Q: The target is the RNA polymerase ECF-type sigma factor of Marinicella sp. NBU2979: MKSEKVYIEYLLLKAQAGNAQAGEDLMSILNAKIKAFALKLLGGSEAVDDCVQESLLKVYQRMNQLRQVKAVHAWIYRIVYSTCMDHIRKNPTTVNEAIEASEDLSDFERQLDIKAAIAALPKGQQVIIYLFYYEGFNVAEVAEILAKPAGTIKYLLFTARDQIKSKLNQN

The starting antibody Fv, numbered sequentially along each chain, is: VH: EVKLVESEGGLVQPGSSMKFSCTASGFTFSSYSMAWVRQVPGKGLEWVANITSKIDFADYLDSLKSRFIISRDNAKNILYLQMSSLKSEDTATYYCAREDEDTDTFYWGQGTTLTVSS VL: DIVMTQSQKFMSTSVGDRVSVTCKASQNIYPFLAWYQQKPGQSPKALIYSASSRYSGVPDRFTGSGSGTDFTLTINNVQSEDLAYFCQQMFNTRPTFGGGTKLEIK

Here is the predicted structure of the unmutated complex.
């Protein structure tokens, strides 16, 4: 995870310096990350592939404008979030149904209990848990990615942790 | 002493362009997300756009996205709103606003009035 | 979008009275609601954040309450300068505002 983040930063610097192959390599690596996050936001919706392609295009078109290389990780996720939310606002009925249907039950035992506790949370809190614990973003970064106040993120993260902990202790 | 001062407003014709600036002082401008909010006569307050502090990401009210551009100059402590293809519906008092991370509220400038009329 | 509804546009009251201004959200916004006061010709001023926390320097005659979808600003001992009040949600990506409630002081 740390080595991939450093490699992404390296590829960005080389692409900004005019290295076309570094730009192509960067887009290739970002495709998987963008898709994983778009799936978290949209579920199995038919809009996922469109959002991924639109997000990659925006990254390609705008990456030379990014002044702080270390900000690239949160910046990419904000582009994905904004792109997916634009699609949801334009097509609210279809996307909401797909989000509800997309849960994967492939891991069992204790991981299944944790996944079930997370899946019981409101979708917005599930995304916060993903960004904070899986992707390792801090509260300020999550706030910028999701366009929410930092106090809102802190509160939602705290209540999500409480709900998960309470559900696991009941079992 | 947080201070936000918007540029002078005006009366313009439909289809015109206009650019507002907002000069910020009394805080580290580059550390705060900034916004434009307008107060439309008879309709109240409407968020127009914001631009984030750390990644300079701009977001807009959907109906304004094609006509309005928010930007910032962190070296000069200035927030901008470029407005094009203005309509009578854009008549409002426009406020420069700082997003306050401690209270999750806005700190508002004095406001500047745009009138779009024939 | 989260719609914020203030069903009372105007409320008649007298100096010294107790008044309650209400705000409804179209979905659960937890406690992520602010109350603002606005005087004619002036910019809005924050009174309450997080539904019930007073902003620095705000008198204790202003009390916020509620969570979820139903929120109330209670104003005790109404003053002659209490004019307009509106709510704002700060829960999702784009803040939205109530239409406002104007106090008419007799």
């Amino acid at each position: 995870m740390k080595s991939e983040k450093v490699y992404i930063e390296y590829l960005l610097l080389k692409a900004q310096a005019g290295n076309a192959q570094a730009g192509e390599d960067l887009m290739s690596i970002l495709n998987a990350k963008i898709k994983a996050f778009a799936l978290k936001l949209l579920g199995g919706s038919e809009a996922v592939d469109d959002c991924v392609q639109e997000s990659l295009l925006k990254v390609y078109q705008r990456m030379n404008q990014l002044r702080q290389v270390k900000a690239v990780h949160a910046w990419i996720y904000r582009i994905v979030y904004s792109t997916c939310m634009d699609h949801i606002r334009k097509n609210p009925t279809t996307v909401n149904e797909a989000i509800e249907a997309s849960e994967d039950l492939s891991d069992f035992e204790r991981q299944l209990d944790i996944k079930a506790a997370i899946a019981a949370l409101p979708k917005g809190q599930q995304v916060i848990i993903y960004l904070f614990y899986y992707e390792g973003f801090n509260v300020a970064e999550v706030a910028e990615i999701l366009a929410k106040p930092a106090g809102t993120i802190k509160y939602l993260l705290f209540t999500a942790r409480d709900q998960i902990k309470s559900k696991l202790n009941q079992n | 002493e947080v201070k936000l001062v918007e540029s002078e407003g005006g009366l313009v014709q439909p289809g015109s362009s206009m650019k507002f600036s907002c000069t910020a002082s009394g805080f580290t401008f580059s550390s705060y997300s900034m916004a434009w909010v307008r107060q439309v006569p008879g309709k109240g307050l409407e968020w127009v756009a914001n631009i984030t502090s750390k990644i300079d990401f701009a977001d807009y009210l959907d109906s304004l996205k094609s006509r309005f551009i928010i930007s910032r100059d962190n070296a000069k402590n200035i927030l901008y709103l470029q407005m094009s293809s203005l309509k009578s519906e854009d008549t409002a008092t426009y406020y420069c606003a700082r997003e306050d991370e401690d209270t999750d509220t806005f700190y508002w400038g004095q406001g500047t009035t745009l009138t779009v009329s024939s | 979008d989260i719609v914020m509804t203030q069903s009372q546009k105007f409320m008649s009251t007298s100096v010294g009275d107790r008044v309650s201004v209400t705000c409804k959200a179209s979905q659960n916004i937890y406690p992520f609601l602010a109350w603002y006061q606005q005087k004619p010709g002036q910019s809005p001023k924050a009174l309450i954040y997080s539904a019930s926390s007073r902003y620095s320097g705000v008198p204790d005659r202003f009390t916020g309450s509620g969570s979820g979808t139903d929120f109330t600003l209670t104003i005790n001992n109404v003053q002659s300068e209490d004019l307009a009040y509106f709510c704002q949600q700060m829960f999702n990506t784009r803040p939205t505002f109530g239409g406002g409630t104007k106090l008419e002081i007799k």

A: Every structure and outcome here is a computed prediction, not a laboratory measurement.

Q: Does heavy Phe57 to Gln improve or worsen binding?

A: It worsens predicted binding. The ring rests against target Arg78, Ile79 and Ser82, a helical surface that polar glutamine probably covers less well. The variant cannot be placed reliably, and the starting design remains the template.

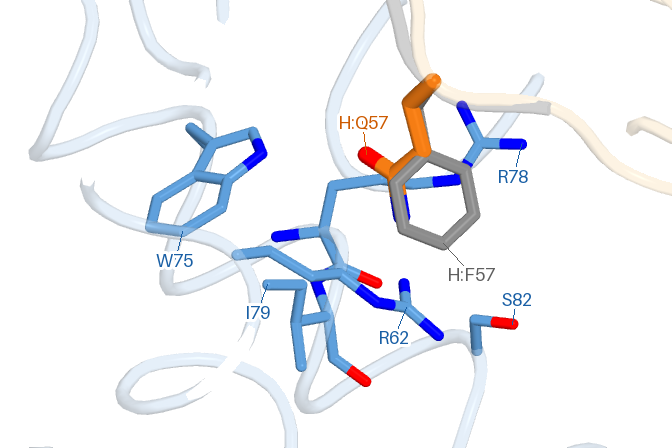
Heavy Phe57 to Gln, overlaid on the earlier pose near target Arg78, Ile79 and Ser82, with the old side chain gray, the new orange and target residues blue. These views use one predicted model apiece and draw its polar contacts as dashes; the description keeps to bonds found in a majority of the models.

Q: What is your estimate for heavy Ile55 to Val with light Tyr30 to Gln?

A: They likely impair binding. The isoleucine nestles against target Ala74, Trp75 and Arg78, and the tyrosine against target Tyr155 and Leu156. Both substitutions remove nonpolar surface, so either could be responsible. The new pose is uncertain.

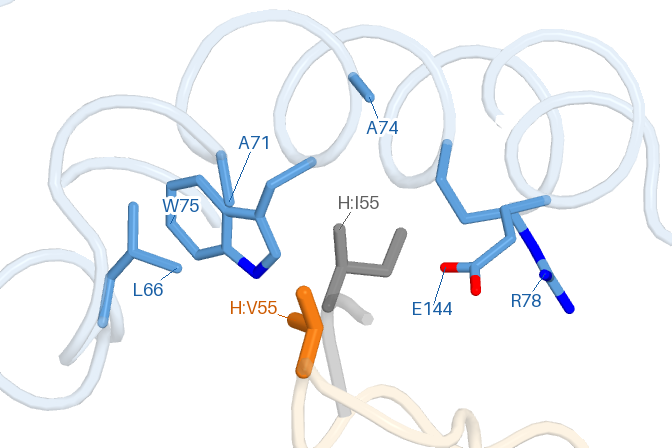
Heavy Ile55 to Val, overlaid on the earlier pose near target Ala74, Trp75 and Arg78.

Q: What is the effect of heavy Lys54 to Ser with light Asn92 to Tyr?

A: Negative, by prediction. The lysine lies against target Ala140 and Glu144, while the asparagine only grazes target Ala147 and Lys148. Serine may be too short or tyrosine too bulky, but no dependable pose emerges.

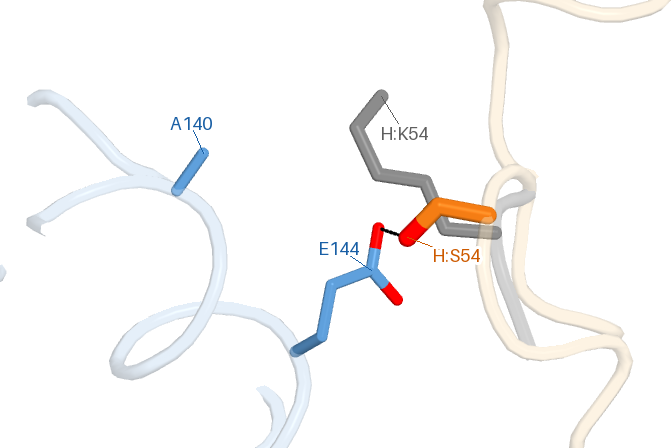
Heavy Lys54 to Ser, near target Ala140 and Glu144.

Q: What happens if we introduce heavy Ile55 to Gly and heavy Asp104 to Leu?

A: Predicted binding decreases. Glycine removes the side chain that meets target Trp75 and may loosen CDR-H2. Leucine replaces a small polar residue against target Pro149. The pose is unresolved, and their effects cannot be separated.

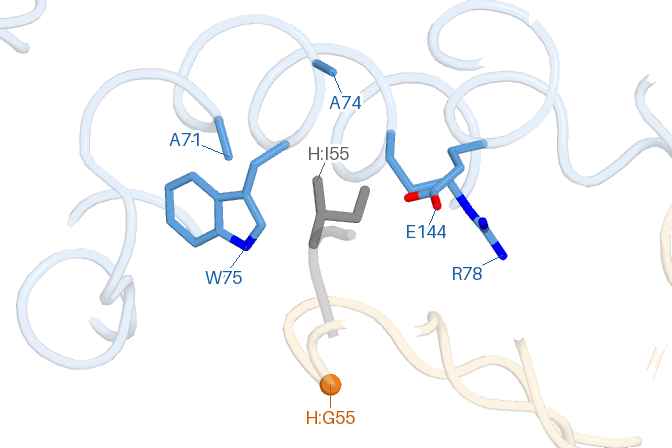
Heavy Ile55 to Gly, overlaid on the earlier pose near target Ala74, Trp75 and Arg78.

Q: Keep, cut or indifferent on heavy Asn50 to Asp with heavy Asp104 to Phe?

A: Cut; modelled binding worsens. The asparagine just brushes target Arg78, where an acid might seem welcome, while phenylalanine adds bulk beside target Pro149. With no trustworthy pose, the cause stays open.

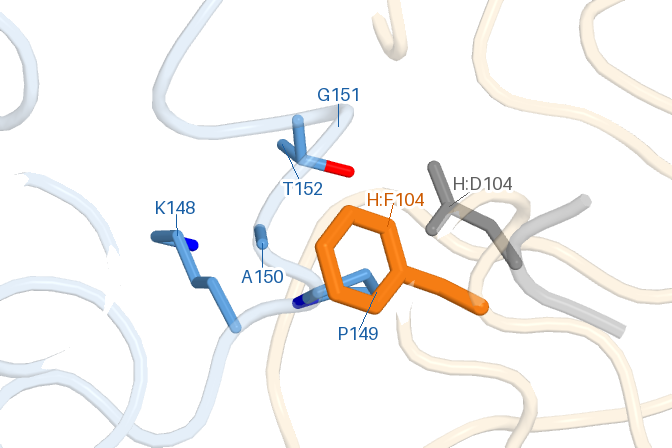
Heavy Asp104 to Phe, overlaid on the earlier pose near target Pro149.

Q: Do heavy Lys54 to Leu and heavy Asp102 to Glu help or hurt?

A: They improve predicted binding, and both enter the template. Like lysine, leucine lies against target Ala140 and Glu144 and hydrogen-bonds to Glu144 through its backbone, so the positive charge seems dispensable. Neither acid at heavy 102, in CDR-H3, makes a lasting contact. The contacts do not explain the gain or say which substitution brings it.

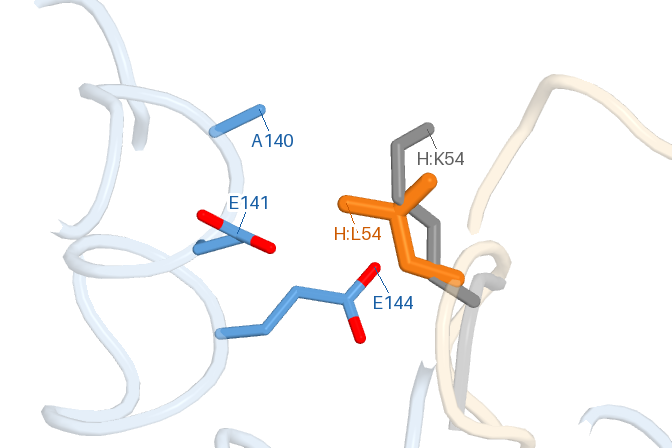
Heavy Lys54 to Leu, near target Ala140 and Glu144.

Q: Would light Tyr30 to His improve, impair or maintain binding?

A: It likely impairs it severely. Tyrosine in CDR-L1 lies against target Tyr155 and Leu156, and histidine's smaller, more polar ring probably suits that hydrophobic patch poorly. The variant has no reliable pose.

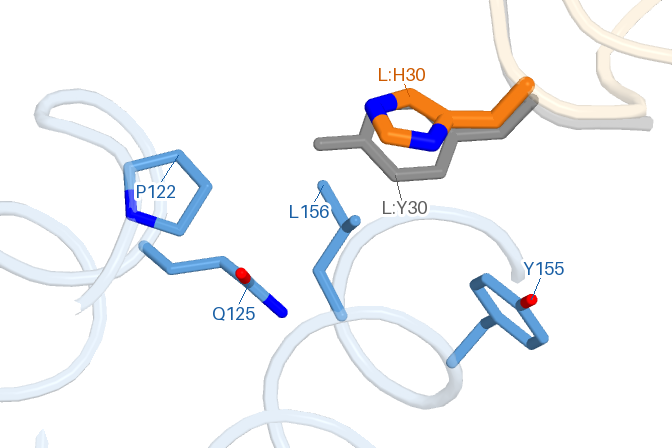
Light Tyr30 to His, near target Tyr155 and Leu156.

Q: What is the effect of heavy Leu54 to Tyr?

A: Negative, in the prediction. Tyrosine retains the contacts with target Glu144, gains a backbone hydrogen bond to target Gln68, and trades target Ala140 for Ala71. Heavy Ser53 loses its backbone bond to target Glu144, suggesting that the large ring shifts the loop.

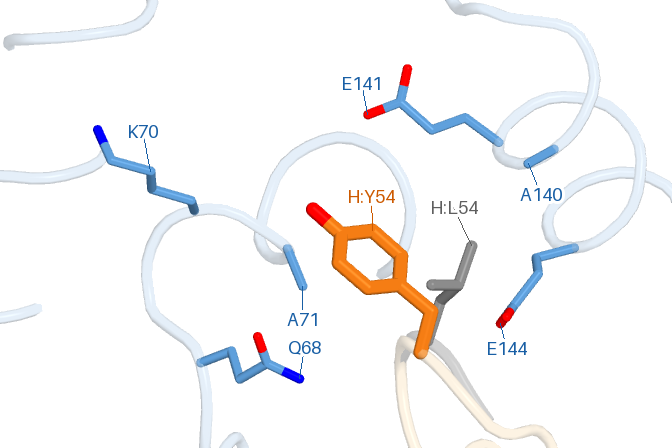
Heavy Leu54 to Tyr, near target Gln68, Ala71, Ala140 and Glu144.

Q: What happens with heavy Asp59 to Ser?

A: Predicted binding falls sharply. This CDR-H2 aspartate forms a salt bridge with target Arg78, which neutral serine cannot supply. The pose becomes uncertain, suggesting that the charge pair anchors the loop.

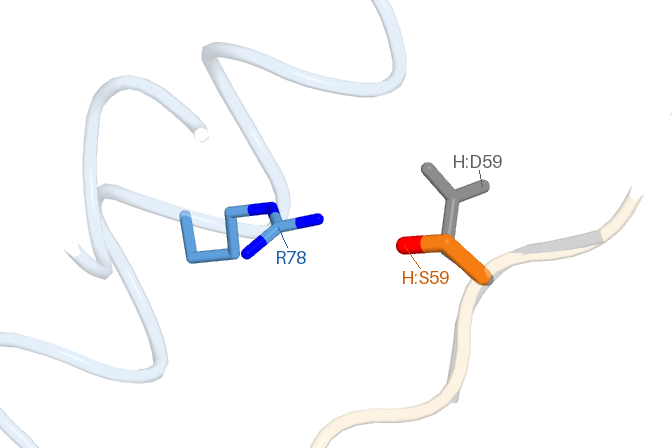
Heavy Asp59 to Ser, overlaid on the earlier pose near target Arg78.

Q: What is your call on light Tyr30 to Glu?

A: Cut; predicted binding is far worse, with no settled pose. Glutamate swaps the ring for a charge beside target Tyr155 and Leu156. Together with histidine and the paired glutamine, this points to a need for broad aromatic packing.

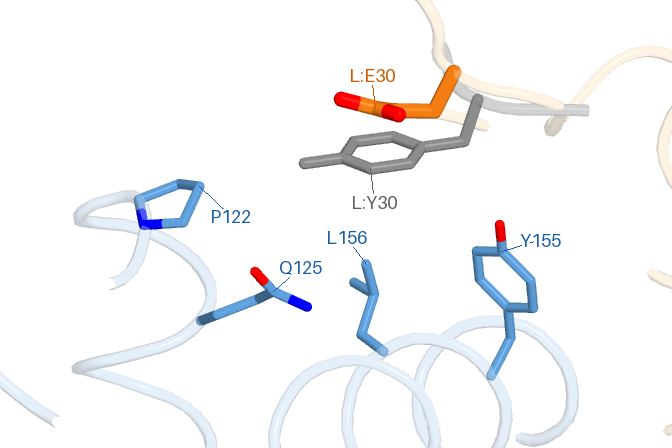
Light Tyr30 to Glu, near target Tyr155 and Leu156.

Q: Does heavy Glu99 to Gln improve or worsen binding?

A: It improves predicted binding and joins the template. Neither residue steadily touches the target. However, heavy Glu102 gains a salt bridge with target Lys154 and a backbone-to-backbone hydrogen bond with target Gly151, while light Phe91 loses its packing against target Thr152. Removing a charge may let the acidic CDR-H3 settle differently.

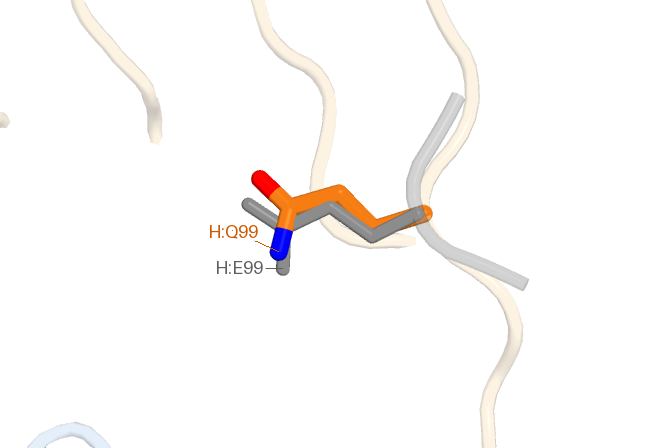
Heavy Glu99 to Gln, with no target residue close enough to draw.

Q: What is your estimate for heavy Asp104 to Ser?

A: It likely improves binding, so it enters the template. Serine still sits against target Pro149, and heavy Glu101 gains a backbone-to-backbone hydrogen bond with target Ala150. A small, neutral, polar residue may let the loop fit more closely.

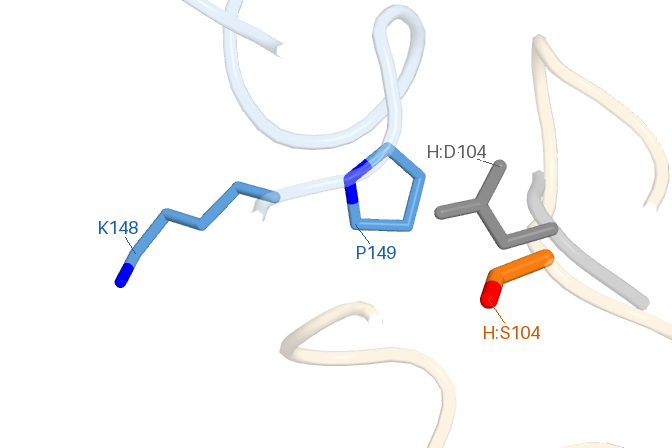
Heavy Asp104 to Ser, near target Lys148 and Pro149.

Q: What does light Arg94 to Glu do?

A: Neutral, by prediction, so the template stays. The arginine sits near the like charge of target Arg89, but glutamate finds no steady partner. Light Asn92 gains a hydrogen bond to target Lys148, without evident benefit.

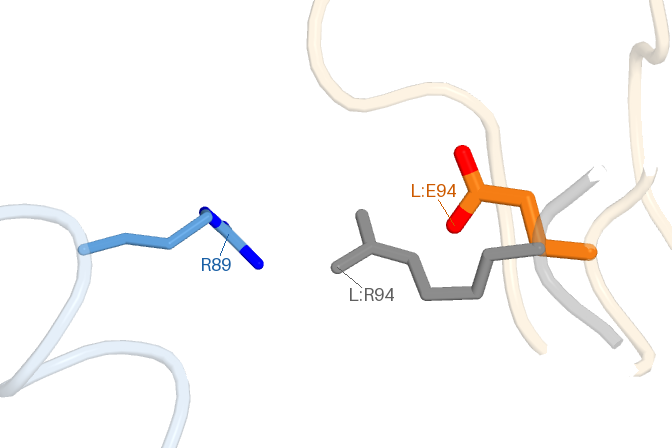
Light Arg94 to Glu, near target Arg89.

Q: What if we introduce heavy Glu101 to Asp and heavy Ser104 to Val?

A: Predicted binding decreases. Aspartate preserves the backbone bond to target Ala150, and valine still meets target Pro149, so the contacts leave the loss unexplained. All three hydrophobic replacements at heavy 104 fare worse, though always alongside another substitution.

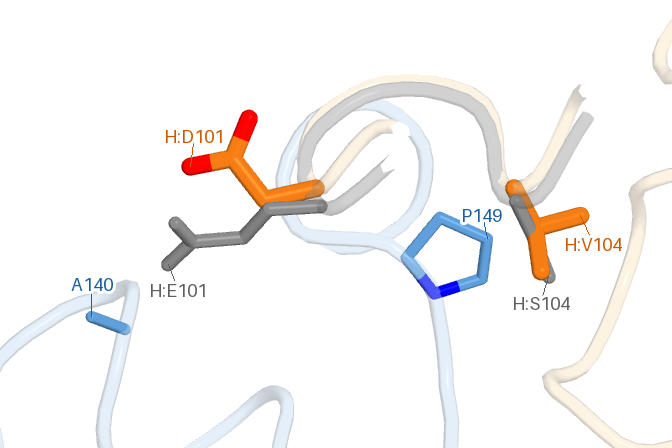
Heavy Glu101 to Asp and heavy Ser104 to Val, near target Ala140 and Pro149.

Q: Keep, cut or indifferent on heavy Leu54 to Pro?

A: Cut; modelled binding is much worse. Proline has no backbone NH to donate, and it loses leucine's contacts with target Ala140 and Glu144, only skimming target Gln68. Heavy Thr52 also lets go of target Glu144, and heavy Ile55 trades target Ala74 for Leu66, suggesting a displaced loop.

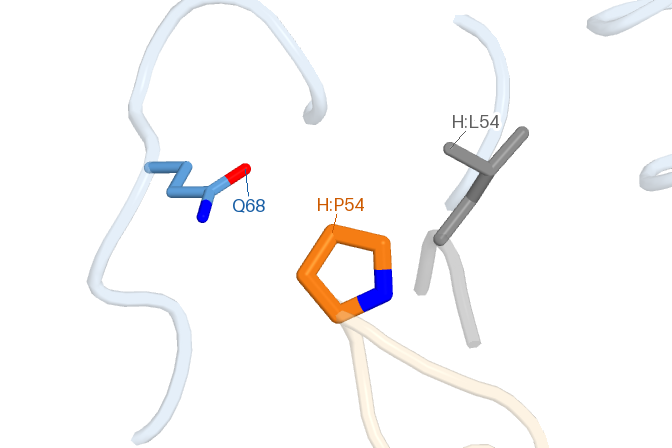
Heavy Leu54 to Pro near target Gln68, with the old binder overlaid on the new pose.

Q: Do heavy Thr52 to Tyr and light Asn92 to Thr improve or worsen binding?

A: Neither; the prediction looks neutral, and the template stays. Tyrosine still lies against target Glu144, but its hydrogen bond moves to target Arg78, which it also leans on. Heavy Asp56 gains hydrogen bonds to target Arg67 and Trp75, while light 92 still only grazes target residues 147 to 149. Gains and losses may cancel.

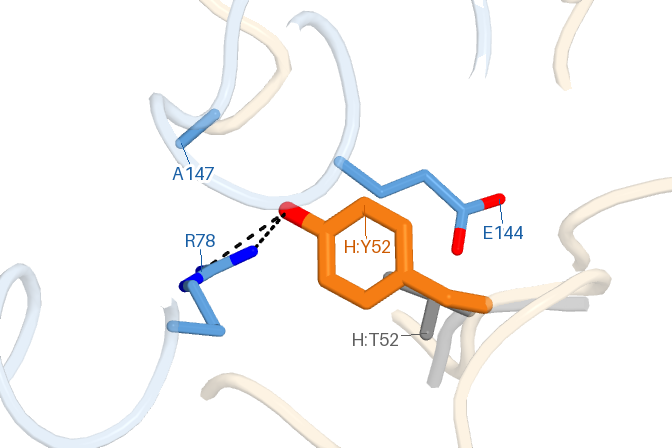
Heavy Thr52 to Tyr, near target Arg78 and Glu144.

Q: Which design is best overall?

A: The template carrying heavy Lys54 to Leu, Glu99 to Gln, Asp102 to Glu and Asp104 to Ser. Its predicted binding is far better than the starting design's, and its interface is modelled confidently.

Its sequence is: VH: EVKLVESEGGLVQPGSSMKFSCTASGFTFSSYSMAWVRQVPGKGLEWVANITSLIDFADYLDSLKSRFIISRDNAKNILYLQMSSLKSEDTATYYCARQDEETSTFYWGQGTTLTVSS VL: DIVMTQSQKFMSTSVGDRVSVTCKASQNIYPFLAWYQQKPGQSPKALIYSASSRYSGVPDRFTGSGSGTDFTLTINNVQSEDLAYFCQQMFNTRPTFGGGTKLEIK

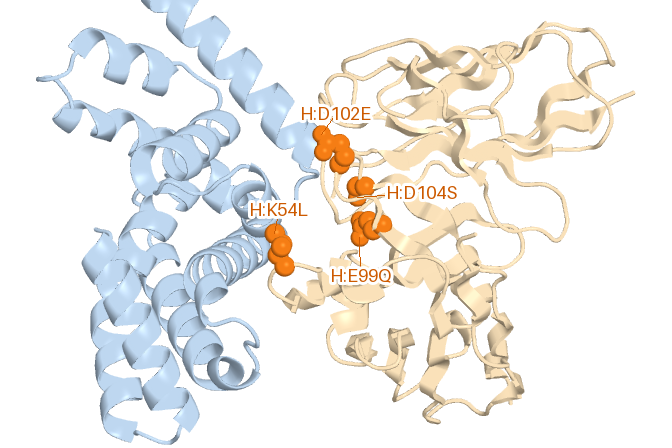
The final complex, with the target pale blue, the binder pale orange and side chains that differ from the start as orange spheres.

Q: What does this target want from a binder?

A: In CDR-H2, the predictions favor heavy Phe57 and Asp59, offering a ring and an acid to target Arg78. Hydrophobic heavy Leu54 and Ile55 cover the surface around target Ala140 and Trp75, and their backbones bond to target Glu144. Light Tyr30 supplies an aromatic face for target Tyr155 and Leu156.

In CDR-H3, they favor less negative charge, with glutamine at heavy 99 and small, polar serine at heavy 104, while heavy Glu102 pairs with target Lys154.

They argue against proline or tyrosine at heavy 54, glutamine at heavy 57, losing the acid at heavy 59, and histidine or glutamate at light 30. Shrinking heavy 55 or making heavy 104 hydrophobic also looks risky, though that evidence comes only from paired substitutions.